Mutating a nanobody against a putative Bacteroidota superoxide reductase

Target, a putative superoxide reductase from Bacteroidota: MPRVFKAIEIEKEEKEIKRDYLDRHMPHVICPDEVKRGEKFAVKVKLGDEYPHPDDHDHYISLIQLWNRETLLAEARYTAGVYGTLPSHVEIDFYIVAPDVSMNLSAMSVCTKHGLWQSEDRAVKVI

Starting nanobody (VHH): QVQLVETGGGLVQAGGSLRLSCAASGNIKGITVNGWYRQAPGKQRELVAAIFVTGTIVYADSVQGRFTISRDNAKNAVYLQMNSLTPEDTAVYFCNAARFNFNKKPPMTQYWGQGTQVTVSS

A model of the two together, with the target as the first chain:
Amino acid sequence: MPRVFKAIEIEKEEKEIKRDYLDRHMPHVICPDEVKRGEKFAVKVKLGDEYPHPDDHDHYISLIQLWNRETLLAEARYTAGVYGTLPSHVEIDFYIVAPDVSMNLSAMSVCTKHGLWQSEDRAVKVI
Amino acid sequence: QVQLVETGGGLVQAGGSLRLSCAASGNIKGITVNGWYRQAPGKQRELVAAIFVTGTIVYADSVQGRFTISRDNAKNAVYLQMNSLTPEDTAVYFCNAARFNFNKKPPMTQYWGQGTQVTVSS
Repeated sequence: MPRVFKAIEIEKEEKEIKRDYLDRHMPHVICPDEVKRGEKFAVKVKLGDEYPHPDDHDHYISLIQLWNRETLLAEARYTAGVYGTLPSHVEIDFYIVAPDVSMNLSAMSVCTKHGLWQSEDRAVKVI
Repeated sequence: QVQLVETGGGLVQAGGSLRLSCAASGNIKGITVNGWYRQAPGKQRELVAAIFVTGTIVYADSVQGRFTISRDNAKNAVYLQMNSLTPEDTAVYFCNAARFNFNKKPPMTQYWGQGTQVTVSS
């Protein structure tokens, strides 16, 4: 009885730690579903839904990139402490001009300790 | 379908240098980023350096200014020059390659070498 109850509690803690780790590193692309050709629009990249990422001297998000398919559109480099040295949802707005062809956007983030993280694809229809 | 083989590890005195090499073979087309990670005993594997196909380079803060990542596309090789080594750099070093997947899951596929030991004595 006690070992089964304790094992269930340990499993819950391990699941929460894994969820935190995965969530705080995952970039998300937030933008309109449709844009007009030639129109400037914002593409937000935000890390994590629930869990903020550390902003410590040796552990922070140093790079965010925005890609359209295999083409790099833009990147932002951060130094440690620019989010106040406290955990934060790192985010940035990229302003780009809609090309003649629909896009498939994705983001990459780099944690100085835990490496590379890529968002899900985000389709943008160009009308 | 991508094989990575590290060489160049070994024993070196503090203050010394080593150069790690990673040879890539197999279906290497579409690799977006190459990297080096390291794992000390009882610790989590951590990023050391990465180089993107665009030329963008990132380093862990602990190695910035001491280590240099580079890539030779003709040889399908990635290098890590490690200078001013300290005992805290002792770890198994792993070569990494990542391919961005588009319209597929998972969004990124990673490949790992088997690792090469670097030991820095005081």

The site is a stretch of target strands exposing Leu63, Trp67, Met108, Val110 and Leu116, with polar residues such as Glu75 and Gln118 alongside and charged loops at the rim. The nanobody covers it mainly with CDR2 and CDR3, while its framework meets the target loop around Lys113. Numbering is sequential along each chain, not Kabat or IMGT, and both chains start out with a Met108. Every structure and outcome here reflects a computed picture of the interface, with nothing measured at the bench. Each mutant is built on the best design so far, the incumbent, and compared with it.

1. F52L changes a CDR2 ring that lies across target Leu63, Gln65, Met108, Val110 and Leu116. The mutant is predicted to bind more weakly. Leucine only grazes target Gln65, Met108 and Leu116, so this patch probably needs the breadth of the ring.

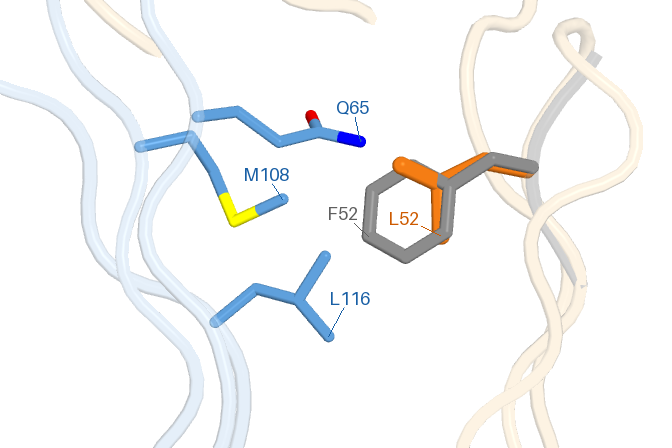
F52L near target Gln65, Met108 and Leu116, with the old binder laid onto the new pose (old side chain gray, new one orange, target residues blue). Here and below, any dashes link polar atoms that lie close in one sampled model; a bond that most other predictions lack is treated as absent in the text.

2. V53I/I57F/F100L/F102T spans CDR2 and CDR3. Val53 skims target Trp67, Ile57 makes a backbone hydrogen bond to target Arg77, Phe100 rests on target Trp67, Met108 and Gln118, and Phe102 on target Arg69 and Glu70. Predicted binding is about the same, so the incumbent stays. Phe57 keeps the backbone bond and Leu100 keeps its predecessor's partners, which may explain the tolerance, although Thr102 lets go of target Glu70.

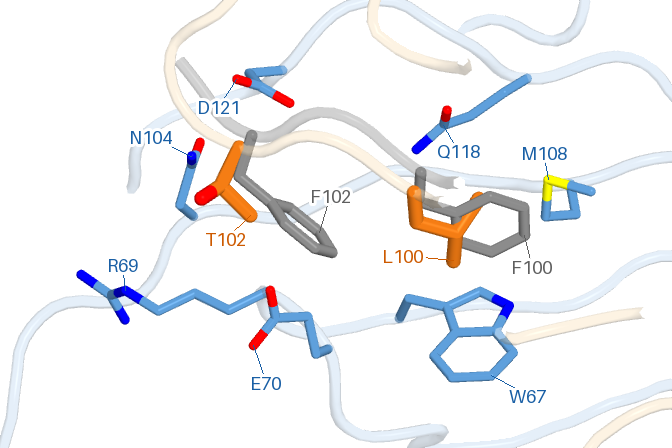
F100L and F102T with target residues including Trp67, Arg69, Glu70 and Gln118.

3. V53L/K105H/P107L/M108I alters Val53 and the far end of CDR3, where Lys105 forms a salt bridge with target Glu120, and binder Pro107 and Met108 lean on target Gln118. Weaker binding is predicted. The pose shifts, the bridge goes and Leu107 hardly reaches Gln118, though Ile108 touches target Leu116 and Gln118. Losing the charge or proline's stiffness could be responsible.

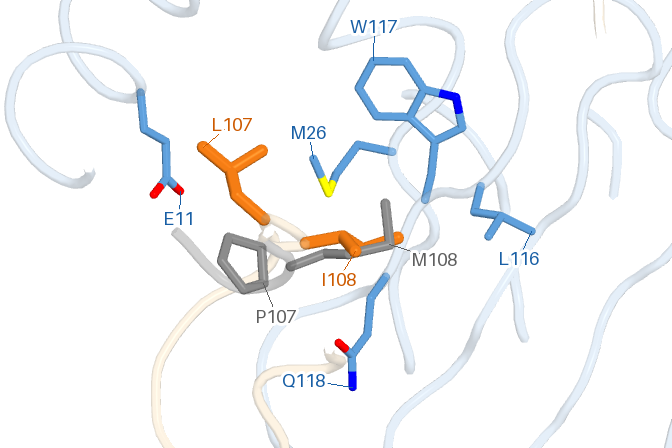
M108I and P107L near target Leu116, Trp117 and Gln118, with the old binder laid onto the new pose.

4. F52Y/F100V/N103E/K105Y replaces both rings that touch target Met108, the lysine paired with target Glu120, and Asn103, which hydrogen bonds to target Asn104 and Asp121. This mutant is predicted to bind far more weakly. No reliable pose emerges, so it is only a guess that Tyr52 buries a hydroxyl or that Glu103 repels the target's acids.

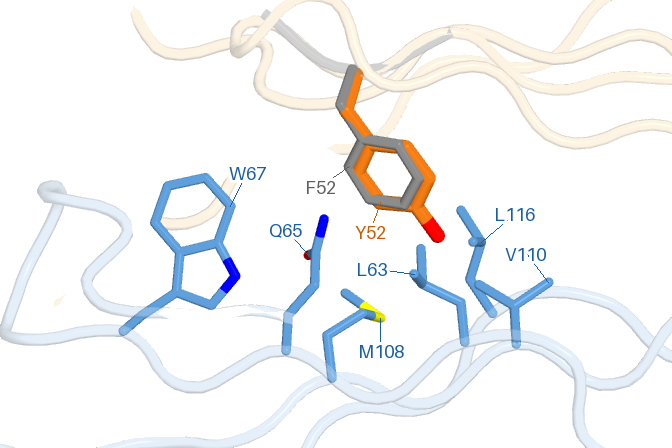
F52Y laid onto the earlier pose, among target Leu63, Gln65, Met108 and Val110.

5. F100L on its own swaps the CDR3 ring lying against target Trp67, Met108 and Gln118. Predicted binding is essentially unchanged, and the mutation is not kept. Leucine reaches the same residues, suggesting that hydrophobic contact here does not require an aromatic ring.

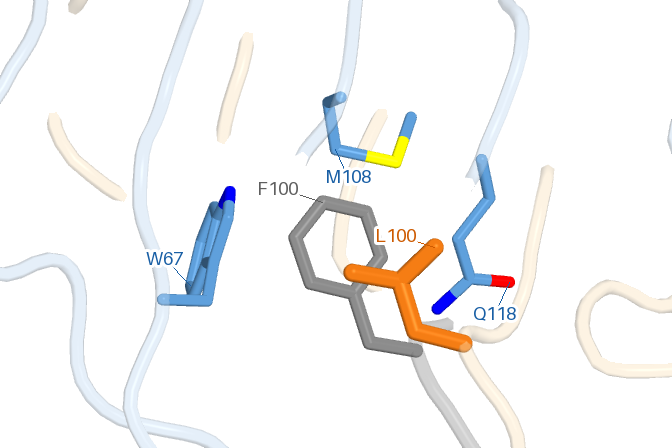
F100L beside target Trp67, Met108 and Gln118.

6. F100N/F102R/N103R/P107Q makes CDR3 more polar where it meets target Trp67, the Arg69 and Glu70 loop, Asn104 and Gln118, respectively. The prediction is much weaker binding. In a shifted pose, Arg102 gains a salt bridge to target Glu70, but Asn100 leaves the hydrophobic patch and Arg103 finds no stable partner. The bridge apparently cannot make up for those losses.

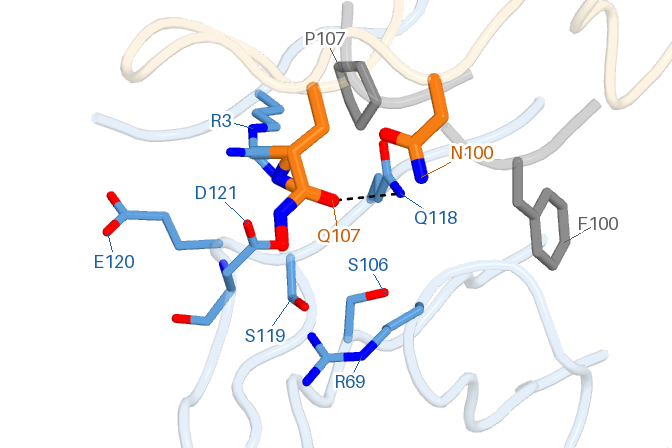
P107Q and F100N near target Arg69, Ser106, Gln118 and Glu120.

7. V58W/F100Y/N101Q/F102Y enlarges CDR2's Val58, seated on target Leu63 and Val110, adds hydroxyls to both CDR3 rings, and lengthens Asn101, which brushes target Gln118 and Asp121. It is predicted to bind much more weakly. Trp58 adds contacts with target Ser62 and Thr112, but Tyr100 leaves target Trp67 and Met108, and framework Leu47 loses its backbone bond to target Lys113. The extra bulk may disturb how the nanobody sits.

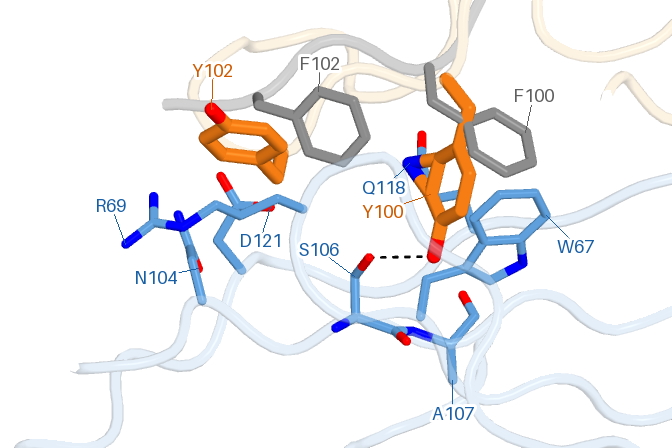
F100Y and F102Y near target Trp67, Arg69, Ser106 and Gln118.

8. T56A trims a CDR2 threonine that touches and hydrogen bonds to target Glu75. Modelled binding weakens. Alanine has only glancing contact with target Gln65 and Glu75, and the likely cost is the hydroxyl, a good donor for a carboxylate.

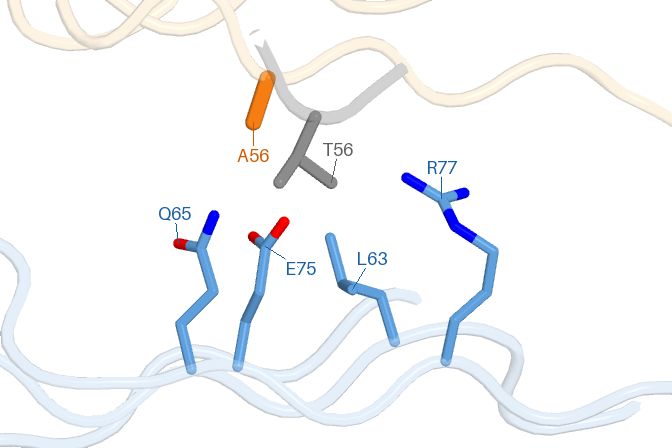
T56A with target Leu63, Gln65, Glu75 and Arg77.

9. N101D puts a negative charge on the CDR3 residue that brushes target Gln118 and Asp121. The mutant is predicted to bind more tightly and becomes the incumbent. Asp101 has no lasting target contact, but its neighbours rearrange: binder Phe100, Lys105 and Pro106 settle against target Glu70, Glu120 and Gln118, respectively, while Asn103 loses its hydrogen bonds. The contacts give no clear explanation, though loop shape may matter.

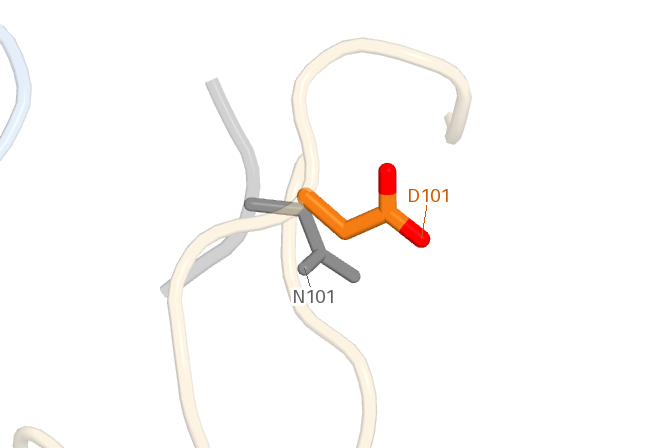
N101D, with no target residue close enough to be drawn.

10. V58Y puts a large ring in place of the CDR2 valine on target Leu63 and Val110. Predicted binding falls sharply. Tyr58 keeps only Val110, and framework Asp61 loses contact with target Asp58. This isolated change suggests that the spot suits a compact side chain.

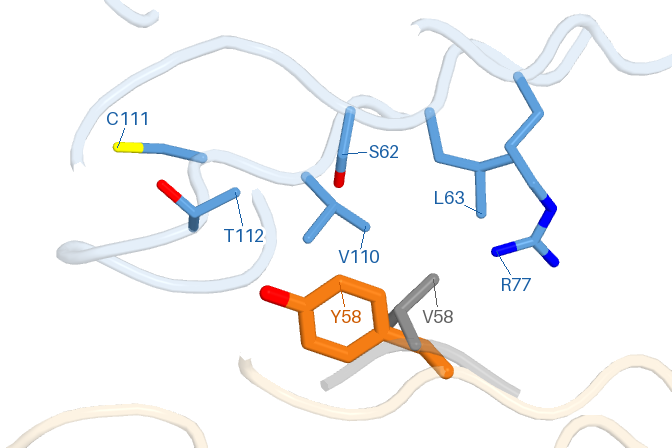
V58Y among target Ser62, Leu63, Val110 and Thr112.

11. M108I changes the binder's Met108, which now touches target Met108 and Gln118 and makes a backbone hydrogen bond to the latter. Tighter binding is predicted, so Ile108 joins Asp101 in the incumbent. Isoleucine touches just Gln118, but binder Phe100 regains target Met108 and framework Asp61 gains a backbone bond to target Thr112. The benefit may therefore be indirect.

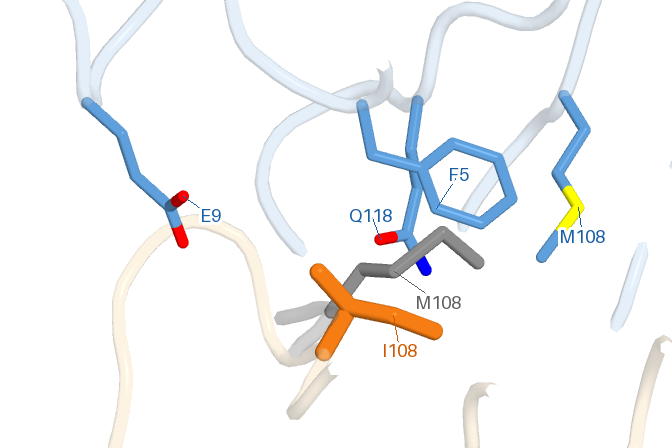
M108I near target Phe5, Glu9, Met108 and Gln118.

12. T32N/N34T/V58I/I108M alters CDR1's Thr32, on target Trp67, and Asn34, which has no regular partner, along with Val58 on target Val110 and Ile108 on target Gln118. The mutant is expected to bind far more weakly. The pose moves, Asn32 loses Trp67, and Ile58 trades Val110 for target Leu63. The restored methionine reaches target Met108, Leu116 and Trp117, yet it reverses the previous gain, so several mutations may share the blame.

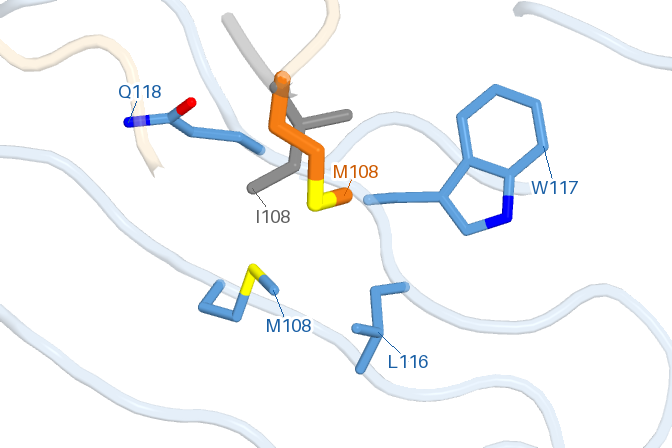
I108M beside target Met108, Leu116, Trp117 and Gln118, with the old binder laid onto the new pose.

13. Y59T/F100W/F102W/I108Y shrinks CDR2's Tyr59, which skims target Thr112, and enlarges the CDR3 residues covering target Trp67, Arg69, Glu70, Asn104, Met108 and Gln118. Computed binding is far weaker. Trp100 still reaches the hydrophobic patch, but Trp102 keeps only Arg69, and binder Thr32 and Asp61 lose their holds on target Trp67 and Thr112. Larger rings may prop the surfaces apart.

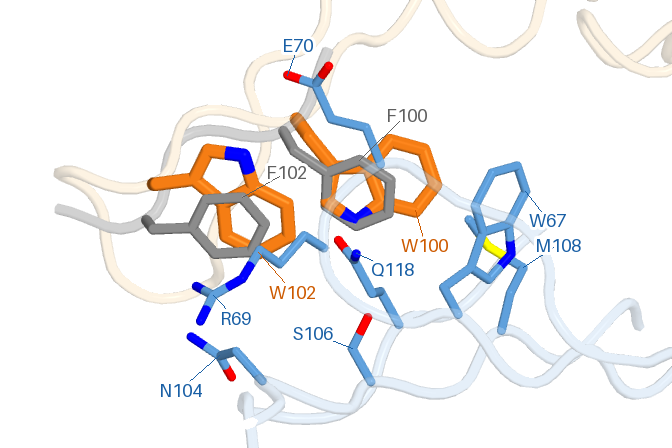
F100W and F102W near target Trp67, Arg69, Met108 and Gln118.

14. F100M/D101N/K104G/I108L stays within CDR3. Phe100 lies on target Trp67, Arg69, Glu70 and Met108, Ile108 lies on target Gln118, and Asp101 and Lys104 lack stable partners. The mutant is predicted to bind more tightly, and all four mutations carry forward. In a shifted pose, Met100 touches target Trp67, Met108 and Gln118, Leu108 spans target Met108, Leu116 and Gln118, and Asn101 makes a backbone bond to that glutamine. Framework Glu46 also meets target Lys113. Adaptable aliphatic side chains and a flexible glycine may help the loop settle, but no single mutation can be credited.

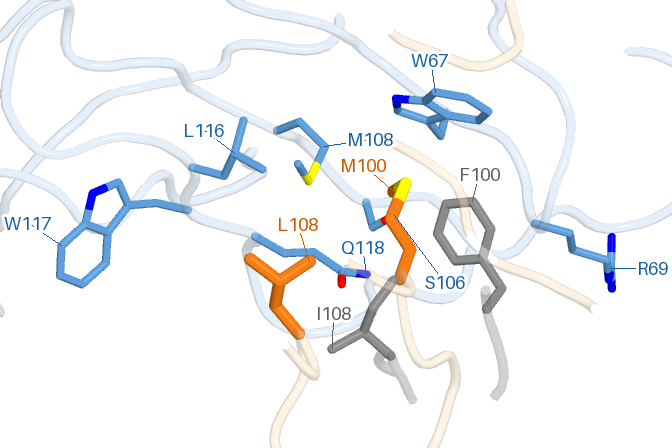
F100M and I108L with target Trp67, Met108, Leu116 and Gln118.

15. T54P replaces a CDR2 threonine resting against target Trp67 and Leu72. It is predicted to bind more weakly. Proline keeps Leu72 but loses Trp67, and its ring may also constrain the loop unfavorably.

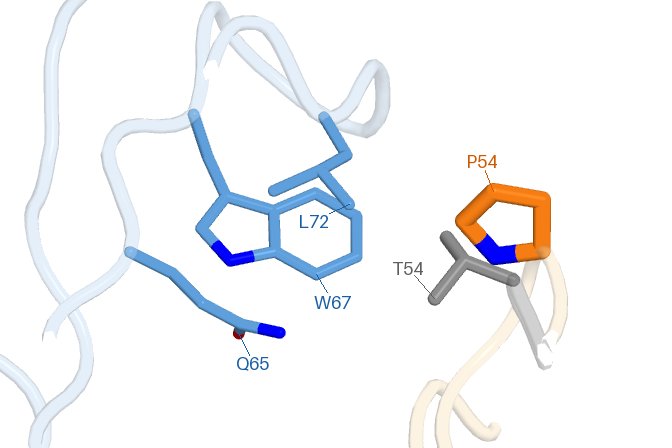
T54P beside target Gln65, Trp67 and Leu72.

16. T32A/M100E/N101G/Q110S changes Thr32 and Met100, both on target Trp67, plus Asn101, bonded to target Gln118, and Gln110, which grazes target Leu116. Much weaker binding is predicted. There is no trustworthy pose to inspect, but glutamate's charge at the hydrophobic patch is a plausible cause.

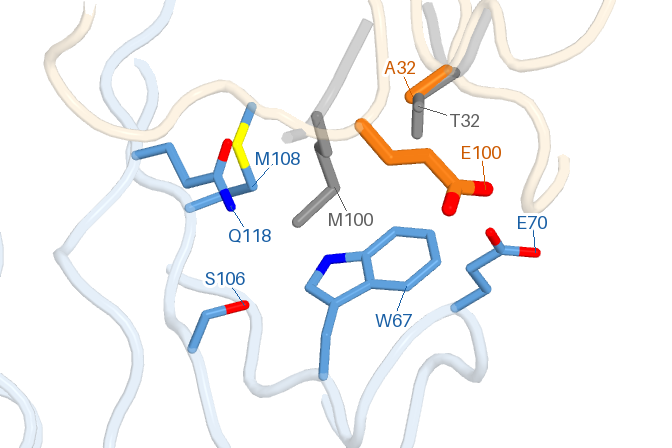
M100E and T32A laid onto the earlier pose, near target Trp67, Glu70, Met108 and Gln118.

17. P107G removes the CDR3 proline ring that leans on target Gln118. Predicted binding hardly moves, and the incumbent stays. Gly107 makes a backbone-to-backbone bond with Gln118 and binder Pro106 gains contacts, while Asn103 loses its bond to target Asp121. These changes may roughly cancel.

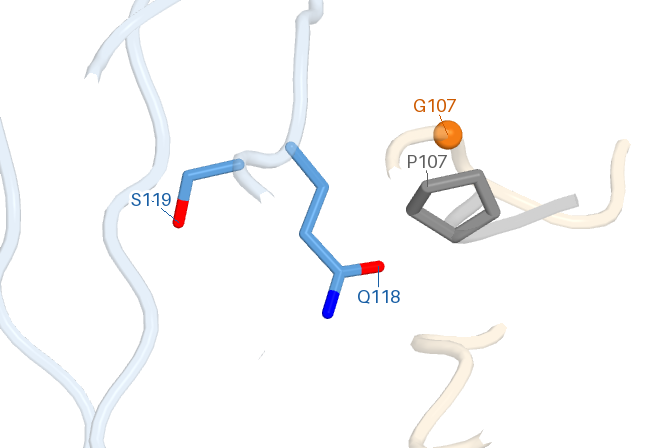
P107G beside target Gln118 and Ser119.

The best design is mutant 14, which differs from the start by F100M/K104G/M108L and is predicted to bind far more tightly than the starting nanobody: QVQLVETGGGLVQAGGSLRLSCAASGNIKGITVNGWYRQAPGKQRELVAAIFVTGTIVYADSVQGRFTISRDNAKNAVYLQMNSLTPEDTAVYFCNAARMNFNGKPPLTQYWGQGTQVTVSS

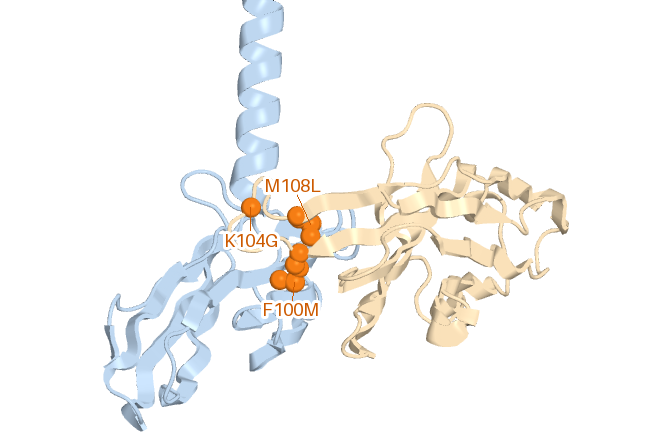
The final complex, with the target pale blue, the binder pale orange and the side chains that differ from the start as orange spheres.

For this target, the predictions favor hydrophobic side chains of the appropriate size on the exposed strands. In CDR2, that means a broad Phe52 over target Leu63, Met108 and Val110, a compact Val58, Thr54 against target Trp67, and Thr56 hydrogen bonding to target Glu75. In CDR3, position 100 accepts phenylalanine, leucine or methionine against target Trp67, and position 108 does well with isoleucine or, alongside other changes, leucine near target Gln118. Backbone bonds to target Arg77, Lys113 and Gln118, and a salt bridge from framework Glu46 to that lysine, surround this core.

The predictions argue against leucine at binder position 52, proline at 54, alanine at 56 and a large ring at 58. Polar, charged or oversized residues at 100 also look unfavorable, although that evidence comes entirely from mutants with several changes.